The target was a GNAT family acetyltransferase from the Microgenomates group.

Target sequence: MDILYKVTKELDFEQMVDILYETKCLRHPKKRKIYKAAIEKAFQNSQFVVSAWHGTELAGFARVLTDESLYASIWNFMVSPKYQKKGIGKQLINKCLEKYPKLNFFLFAGDNSADFYRKMGFEIHPHGMNLKKGPDVCVIYN

Starting minibinder sequence: GDDDDDDDDDEEDFALLIIYFESAVKDASGKKAKDEVYDEVIEEAKDLGLSPRQIRKLKRELKEYLKNN

Computed backbone of the complex, before any changes:
């Protein structure tokens, strides 16, 4: 399976939104249009965006927010269910880490993904705090 | 008040509608196209069930955005 990794903010957001609904990151079908706009803005405002492609089909993606000095964080990391368990997720995360090799990274891991991140060197940090005041567009867990 | 979930849904939808409007207006060429985006967003707000008060507030914010963009 030939997978092409692209570092670009020029993405097929229709396919991305389809994947986000399929994986339950997005939950309200009637809000698709306004969710897509929020996701587009989030990706445009991210410092690093990587995606994985099988031909014209989007296989996965991730975005990084960073001050480029102290910390980087990974958001909206997802691999299409069709393409899971094929090493694509590891490659996407590695490209984020390789872009900022001297920064501290953090993310919120979902219940089923913690072992994946531990194998890549992430550790659980018990001091996270969350104040939910904005739109609940997407589950914050990767 | 005590119906925070309902108010939160309207406020979340309100915020998302603003984001949608700003994105669509950025891509619109000329006043006519921007006015069409305005009308579309107001209809979407009604379809999502925003209260009349929230729709009036939305109209004010969208018009202010158009004055500056």
């Amino acid at each position: 399976m030939d997978i092409l990794y692209k570092v670009t903010k020029e993405l097929d957001f229709e396919q991305m939104v389809d994947i986000l609904y399929e994986t339950k990151c997005l939950r309200h079908p009637k809000k698709r249009k306004i969710y897509k706009a929020a996701i587009e803005k989030a990706f445009q405002n991210s410092q690093f965006v990587v995606s994985a492609w099988h031909g014209t089909e989007l296989a996965g993606f991730a975005r990084v927010l960073t001050d480029e000095s102290l910390y980087a964080s990974i958001w909206n990391f997802m691999v299409s269910p069709k393409y899971q368990k094929k090493g694509i997720g590891k490659q996407l995360i590695n490209k984020c880490l390789e872009k900022y090799p001297k920064l501290n990274f953090f993310l919120f891991a979902g219940d089923n993904s913690a072992d994946f991140y531990r194998k890549m060197g992430f550790e659980i940090h018990p001091h996270g705090m969350n104040l939910k005041k904005g739109p609940d567009v997407c589950v914050i867990y990767n | 008040g005590d119906d925070d979930d309902d108010d939160d849904d309207d406020e979340e939808d309100f915020a998302l509608l603003i984001i949608y409007f700003e994105s669509a207006v950025k891509d619109a060429s000329g006043k006519k196209a921007k006015d069409e985006v305005y009308d579309e967003v107001i209809e979407e707000a009604k379809d999502l069930g925003l209260s009349p008060r929230q729709i009036r507030k939305l109209k004010r914010e969208l018009k202010e955005y158009l004055k500056n963009n």

All structures and binding outcomes here came from computational prediction, and none was measured.

In step 1, the binder carried p.Glu12Ala and p.Glu22Lys, and its predicted interaction with the target was preserved. Both positions lay in helix 1. Ala12 still rested against the target's Pro135, as glutamate had. Lys22 could not keep Glu22's salt bridge to the target's Lys41, and binder Ile19 lost touch with target Ala38 and Lys41. These contacts seemed dispensable in this setting. The starting design remained the baseline, the best design so far and the one on which the next mutations were made.

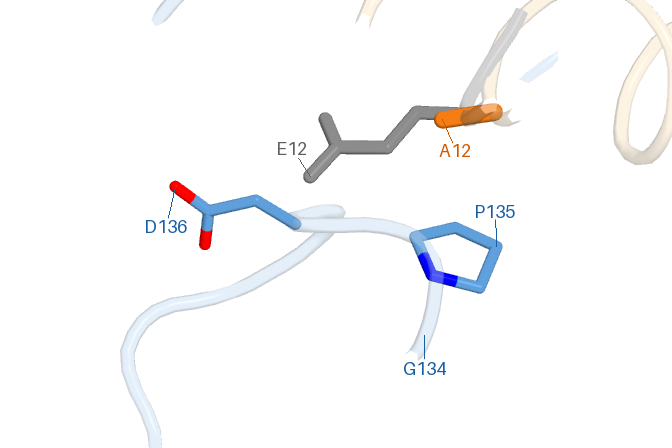
Position 12 is shown for p.Glu12Ala, with the old side chain in gray, the new one in orange, and target Gly134, Pro135 and Asp136 in blue. Dashes in these pictures mark polar contacts in a single prediction; the discussion ignores those that don't recur across predictions.

In step 2, the p.Asp5Glu variant was predicted to bind about as tightly as the baseline. The mutation lengthened an acidic side chain in the binder's N-terminal loop, where neither version made steady contact with the target. It was not kept.

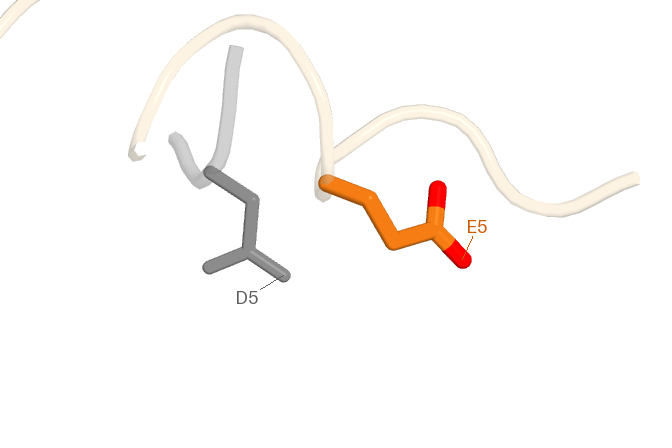
The p.Asp5Glu site is shown, with no target residue near enough to draw.

Step 3 introduced p.Leu16Met and p.Ile19His, and the result was a decline in predicted binding. In helix 1, Leu16 had nestled among the target's Ile34, Tyr35, Pro135 and Val137, while Ile19 had lain against Ala38 and Lys41. The variant could not be placed reliably on the target. A flexible methionine and a polar histidine may have suited this largely nonpolar surface less well, but their effects could not be separated. Both were discarded.

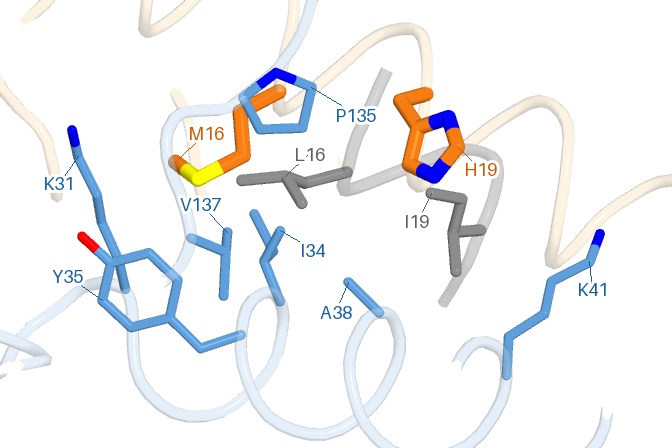
The p.Leu16Met and p.Ile19His mutations appear with target Lys31, Ile34, Tyr35, Ala38, Lys41, Pro135 and Val137.

Step 4 evaluated p.Ile19Asp with p.Tyr20Gln, and the resulting binder was modelled as looser than the baseline. The ring of Tyr20, also in helix 1, had covered the target's Lys33, Ile34 and Ala37. No dependable binding arrangement emerged for the variant. Replacing neighboring hydrophobic side chains with polar ones probably removed useful packing against the target's helix, and the baseline stood.

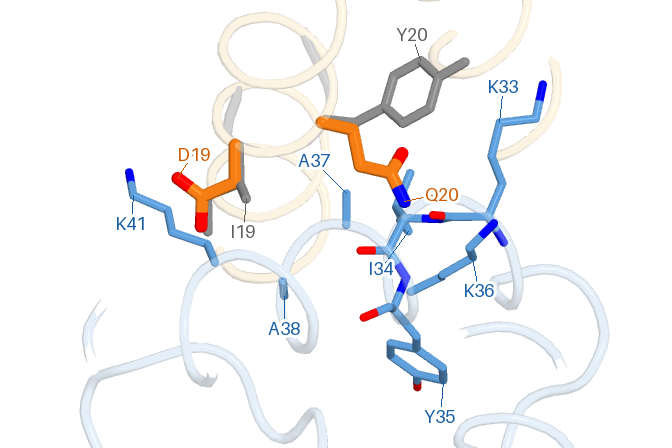
The p.Ile19Asp and p.Tyr20Gln variant is laid onto the earlier design's pose, beside target Lys33 through Ala38 and Lys41.

In step 5, the p.Glu44Ile change increased the binder's predicted affinity. Glu44, in helix 2, had only grazed the target's Lys30 and Lys33. Ile44 instead brushed target Ile34, while binder Ile19 lost its contact with Lys41. A nonpolar side chain may have been a better neighbor for Ile34, though so faint a contact explained little. This variant became the baseline.

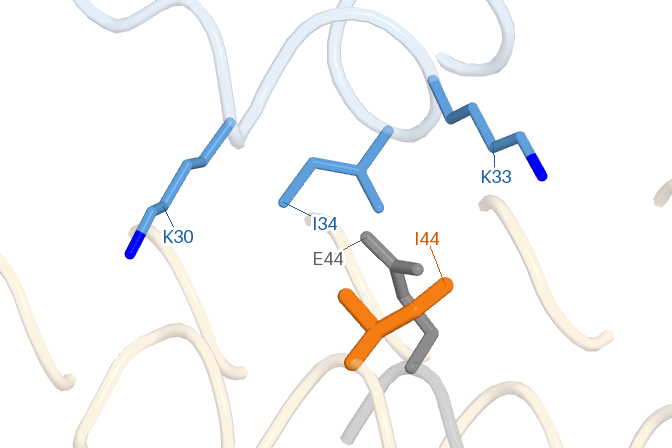
The p.Glu44Ile mutation appears with target Lys30, Lys33 and Ile34.

With p.Glu12Tyr and p.Tyr20Asp introduced in step 6, predicted affinity fell sharply. In this baseline, Glu12 had formed a salt bridge with the target's Lys132 besides touching Pro135, and Tyr20 had still covered Lys33, Ile34 and Ala37. The variant's position on the target was uncertain. Since alanine had been tolerated at position 12, the likelier causes were tyrosine's bulk there or the loss of the ring at position 20. Neither mutation was retained.

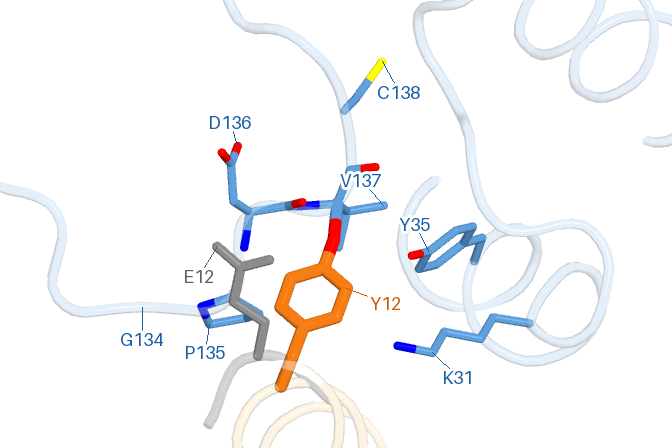
The p.Glu12Tyr mutation appears with target Lys31, Tyr35 and Gly134 through Cys138.

In the step 7 variant, which combined p.Ala15Val, p.Asp35Gln and p.Leu48Ile, the predicted interaction was strengthened. Val15, in helix 1, met the target's Pro135 as alanine had, but offered more nonpolar surface to the proline ring. In helix 2, Ile48 took over leucine's packing against target Lys30 and Lys31, whose side chains are hydrocarbon up to their charged tips. Binder position 35 had no lasting contact before or after. A snugger fit at 15 or 48 was plausible, but no single mutation could be credited. All three entered the baseline.

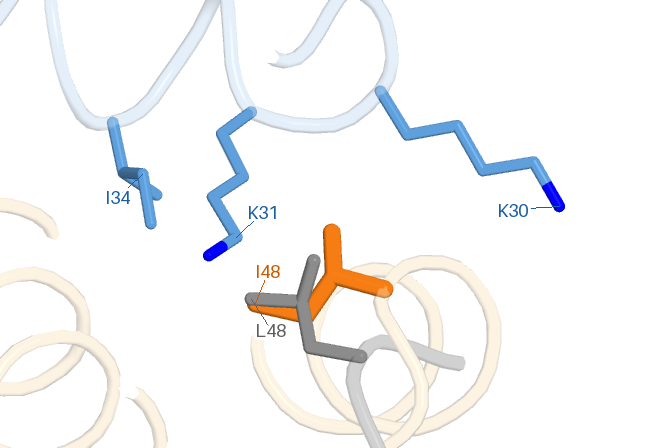
The p.Leu48Ile mutation appears with target Lys30, Lys31 and Ile34.

In step 8, the variant bearing p.Asp7Glu and p.Gln54Met was predicted to bind more tightly than the baseline. Neither position, in helices 1 and 3 respectively, engaged the target steadily in either form, so contacts did not explain the gain. Glutamate generally favors helices more than aspartate does, which might have helped the binder's own fold. Both mutations were carried forward.

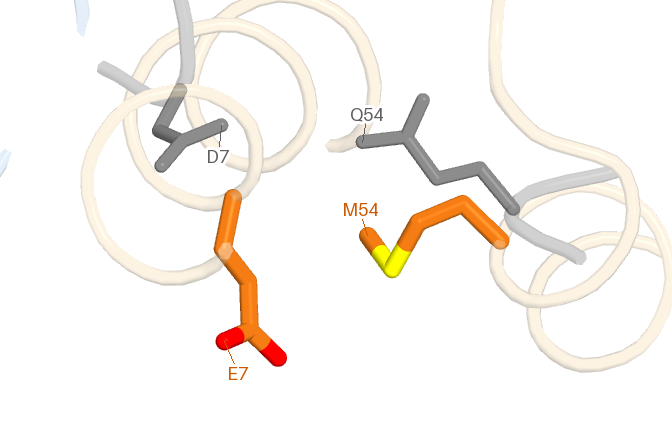
The p.Asp7Glu and p.Gln54Met sites are shown, with no target residue close enough to include.

Step 9 introduced p.Glu61Ala and gave no appreciable shift in predicted binding. This helix 3 position made no stable contact with the target, with or without its charge. Elsewhere, binder Ile19 slipped away from target Ala37, which it had touched in this baseline, at no evident cost. The mutation was set aside.

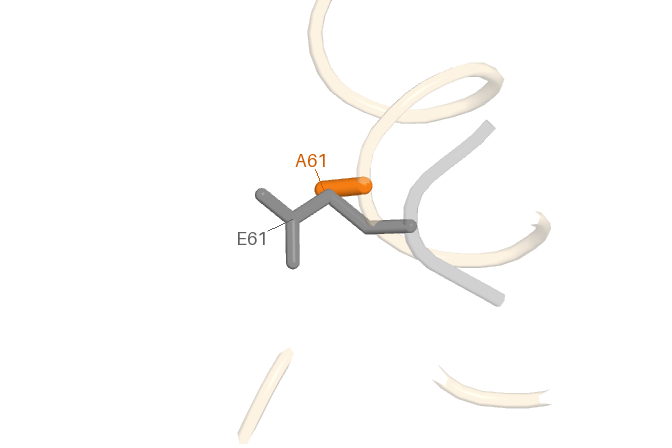
The p.Glu61Ala site is shown, with no target residue within drawing distance.

Step 10 tested p.Leu16Trp with p.Ile19Met, and the resulting binder was predicted to be much looser than the baseline. Leu16 had fitted against the target's Ile34, Tyr35 and Pro135, and Ile19 against Ala37 and Ala38. The model found no convincing placement for the variant. Tryptophan may have been too large for the space leucine filled, although methionine could also have contributed. The pair was dropped.

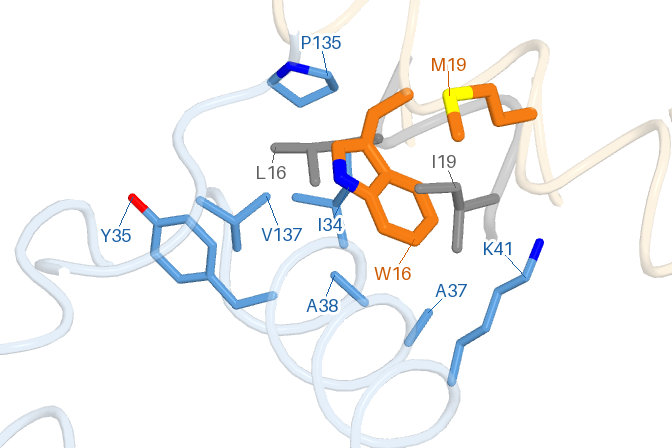
The p.Leu16Trp and p.Ile19Met mutations appear with target Ile34, Tyr35, Ala37, Ala38, Lys41, Pro135 and Val137.

In step 11, the changes p.Glu12Thr, p.Tyr20Ser and p.Arg53Lys greatly decreased the binder's predicted affinity. Thr12 kept the contact with target Pro135, and position 53, in helix 3, stayed out of the interface. Ser20 still touched target Ile34 but no longer reached Lys33 or Ala37. That shrunken footprint made the loss of tyrosine the leading suspect, consistent with steps 4 and 6, though it was never tested alone. The baseline was unchanged.

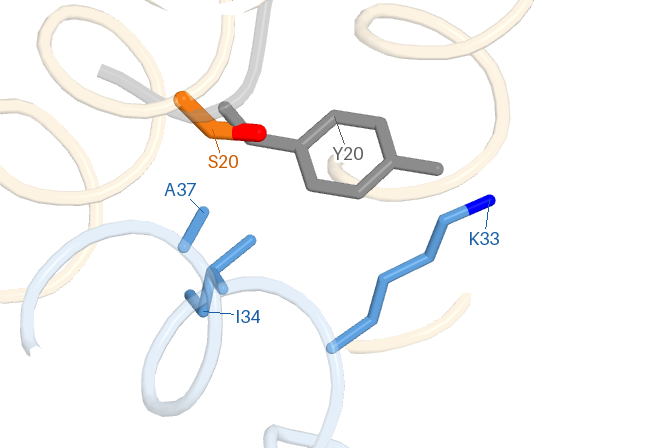
The p.Tyr20Ser mutation appears with target Lys33, Ile34 and Ala37.

With p.Ile48Phe introduced in step 12, predicted affinity dropped steeply. Phe48 kept the contacts with target Lys30 and Lys31 and extended to Ile34. Meanwhile, in helix 1, binder Leu17 lost its hold on that same Ile34, and Ile19 parted from Ala37. The ring apparently crowded helix 1 at a site that had accommodated both leucine and isoleucine, so reaching more of the target did not mean fitting it better. Ile48 stayed.

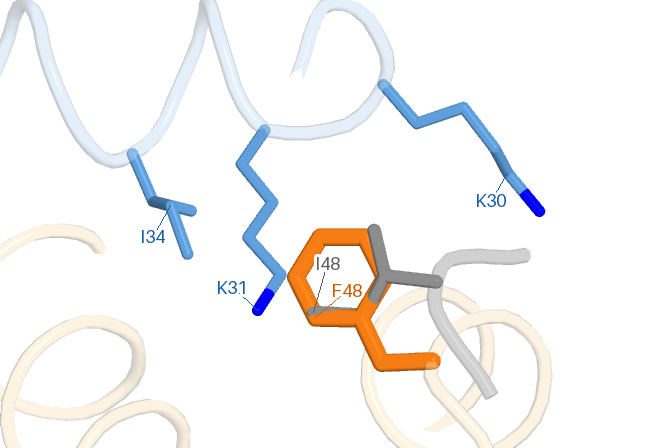
The p.Ile48Phe mutation appears with target Lys30, Lys31 and Ile34.

In the step 13 variant, with p.Asp13Tyr, p.Leu16Trp and p.Ile19Val, the predicted interaction was greatly weakened. Asp13, in helix 1, had both leaned on the target's Lys31 and formed a salt bridge with it, which neutral tyrosine could not do. Leu16 and Ile19 had supplied the adjacent nonpolar packing. No trustworthy complex was obtained for the variant. Tryptophan at 16 was shared with step 10, strengthening the suspicion of crowding without proving it. None of these mutations was kept.

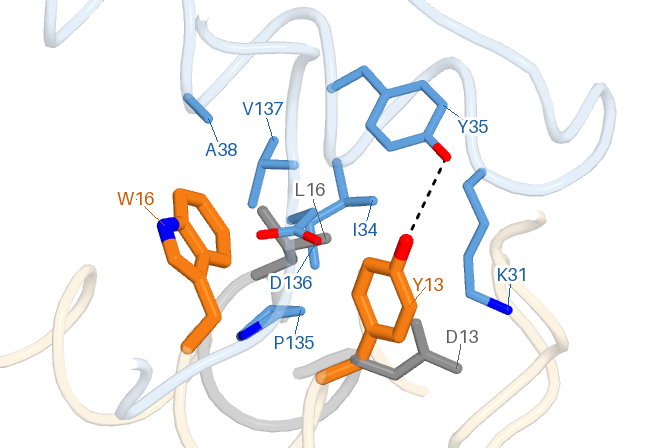
The p.Asp13Tyr and p.Leu16Trp mutations appear with target Lys31, Ile34, Tyr35, Ala38, Pro135, Asp136 and Val137.

In step 14, the variant with p.Asp4Pro and p.Ala24Glu was expected to bind more tightly than the baseline. Neither position 4, in the N-terminal loop, nor position 24, in helix 1, contacted the target consistently before or after. However, binder Glu12 regained its salt bridge to target Lys132, absent from the preceding baseline, while Ile19 left Ala37. Any benefit was probably indirect, perhaps a small repositioning of helix 1. Both mutations joined the baseline.

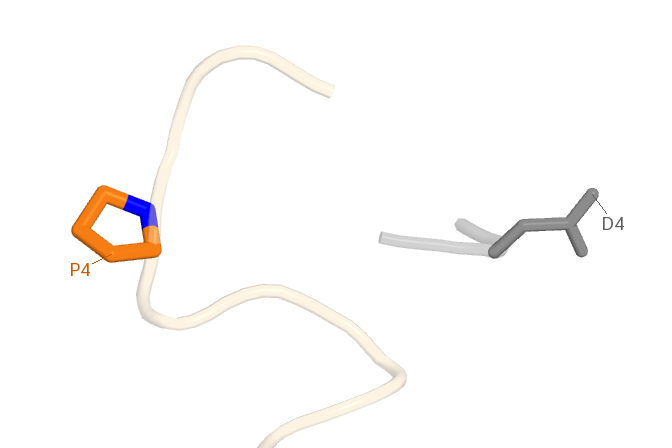
The p.Asp4Pro site is shown with the old binder laid onto the new pose and no target residue near enough to draw.

Step 15 introduced p.Leu16Val and brought a large decline in predicted binding. Valine still touched the target's Ile34, Tyr35 and Pro135 but fell short of Val137, which leucine had reached. Binder Ile44 now packed against target Ile34, without rescuing the result. Being shorter and branched next to the backbone, valine probably filled the site poorly and was less comfortable in a helix. Leu16 was retained.

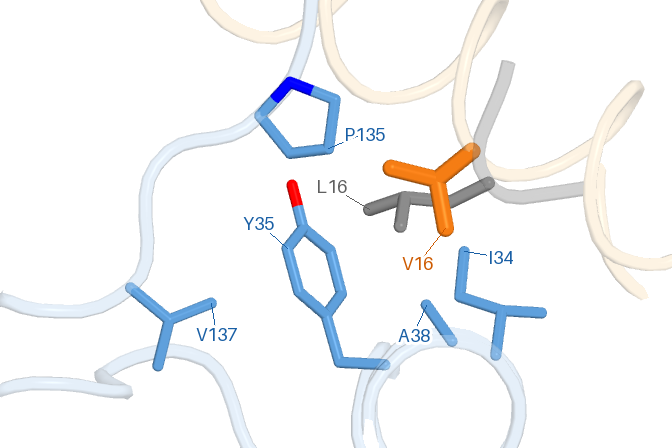
The p.Leu16Val mutation appears with target Ile34, Tyr35, Ala38, Pro135 and Val137.

Step 16 evaluated p.Lys31Pro, and the resulting binder was modelled as about as tight as the baseline. The binder's own residue 31, in helix 2, had no steady target contact as either lysine or proline. Binder Leu16 lost touch with target Val137, suggesting that this contact alone did not account for the decline in step 15. The mutation was not adopted.

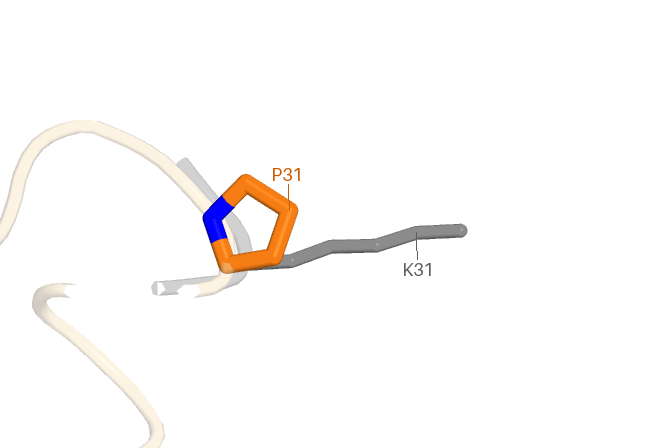
The binder's p.Lys31Pro site is shown, with no target residue close enough to appear.

In step 17, the changes p.Glu12Leu and p.Asp47Met markedly decreased the binder's predicted affinity. Leu12 packed against the target's Gly134 and Pro135 but gave up the salt bridge with Lys132. In helix 2, Met47 settled against target Lys30, which aspartate had only skimmed, and binder Ile19 regained Ala37. The added packing may have failed to repay the removal of acidic groups near lysines. Still, alanine at 12 had been tolerated in the starting design, so glutamate could not be called essential. Both mutations were rejected.

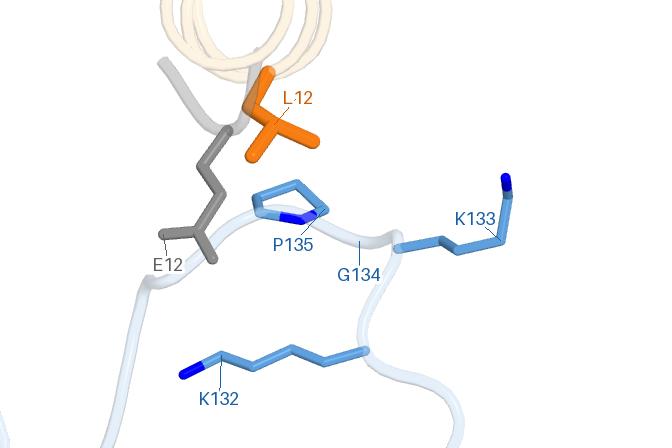
The p.Glu12Leu mutation appears with target Lys132, Lys133, Gly134 and Pro135.

The best design overall came from step 14. It carried p.Asp4Pro, p.Asp7Glu, p.Ala15Val, p.Ala24Glu, p.Asp35Gln, p.Glu44Ile, p.Leu48Ile and p.Gln54Met, had a confidently modelled interface, and was predicted to bind far better than the starting design.

Final sequence: GDDPDDEDDDEEDFVLLIIYFESEVKDASGKKAKQEVYDEVIEIAKDIGLSPRMIRKLKRELKEYLKNN

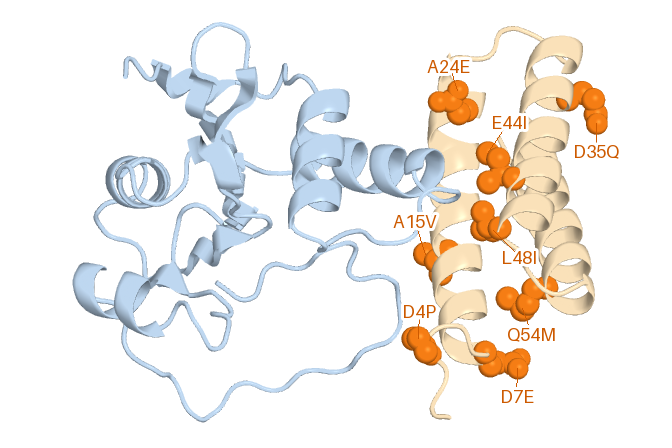
The whole final complex shows the target in pale blue, the binder in pale orange, and side chains that differ from the start as orange spheres.

For this target, the predictions favored a closely fitted nonpolar face on binder helix 1. Its center was Leu16, set among target Ile34, Tyr35, Pro135 and Val137. Around it, the best design placed an aromatic Tyr20 across Lys33, Ile34 and Ala37, and aliphatic Val15, Leu17 and Ile19 against Pro135, Ile34 and Ala38, respectively. On helix 2, the models preferred isoleucine to glutamate at 44, and a medium aliphatic side chain at 48 against target Lys30 and Lys31.

The favored design also paired acids with the target's surrounding lysines: Glu12 with Lys132, Asp13 with Lys31, Glu22 with Lys41 and Glu40 with Lys33. These were not all shown to be necessary, and the Glu22 bridge appeared expendable in the starting design.

The predictions argued most directly against valine at 16 and phenylalanine at 48. On the weaker evidence of combined mutations, they also disfavored other replacements of Leu16 or Ile19, smaller polar residues at 20, and bulky uncharged residues in place of the acids at 12, 13 and 47.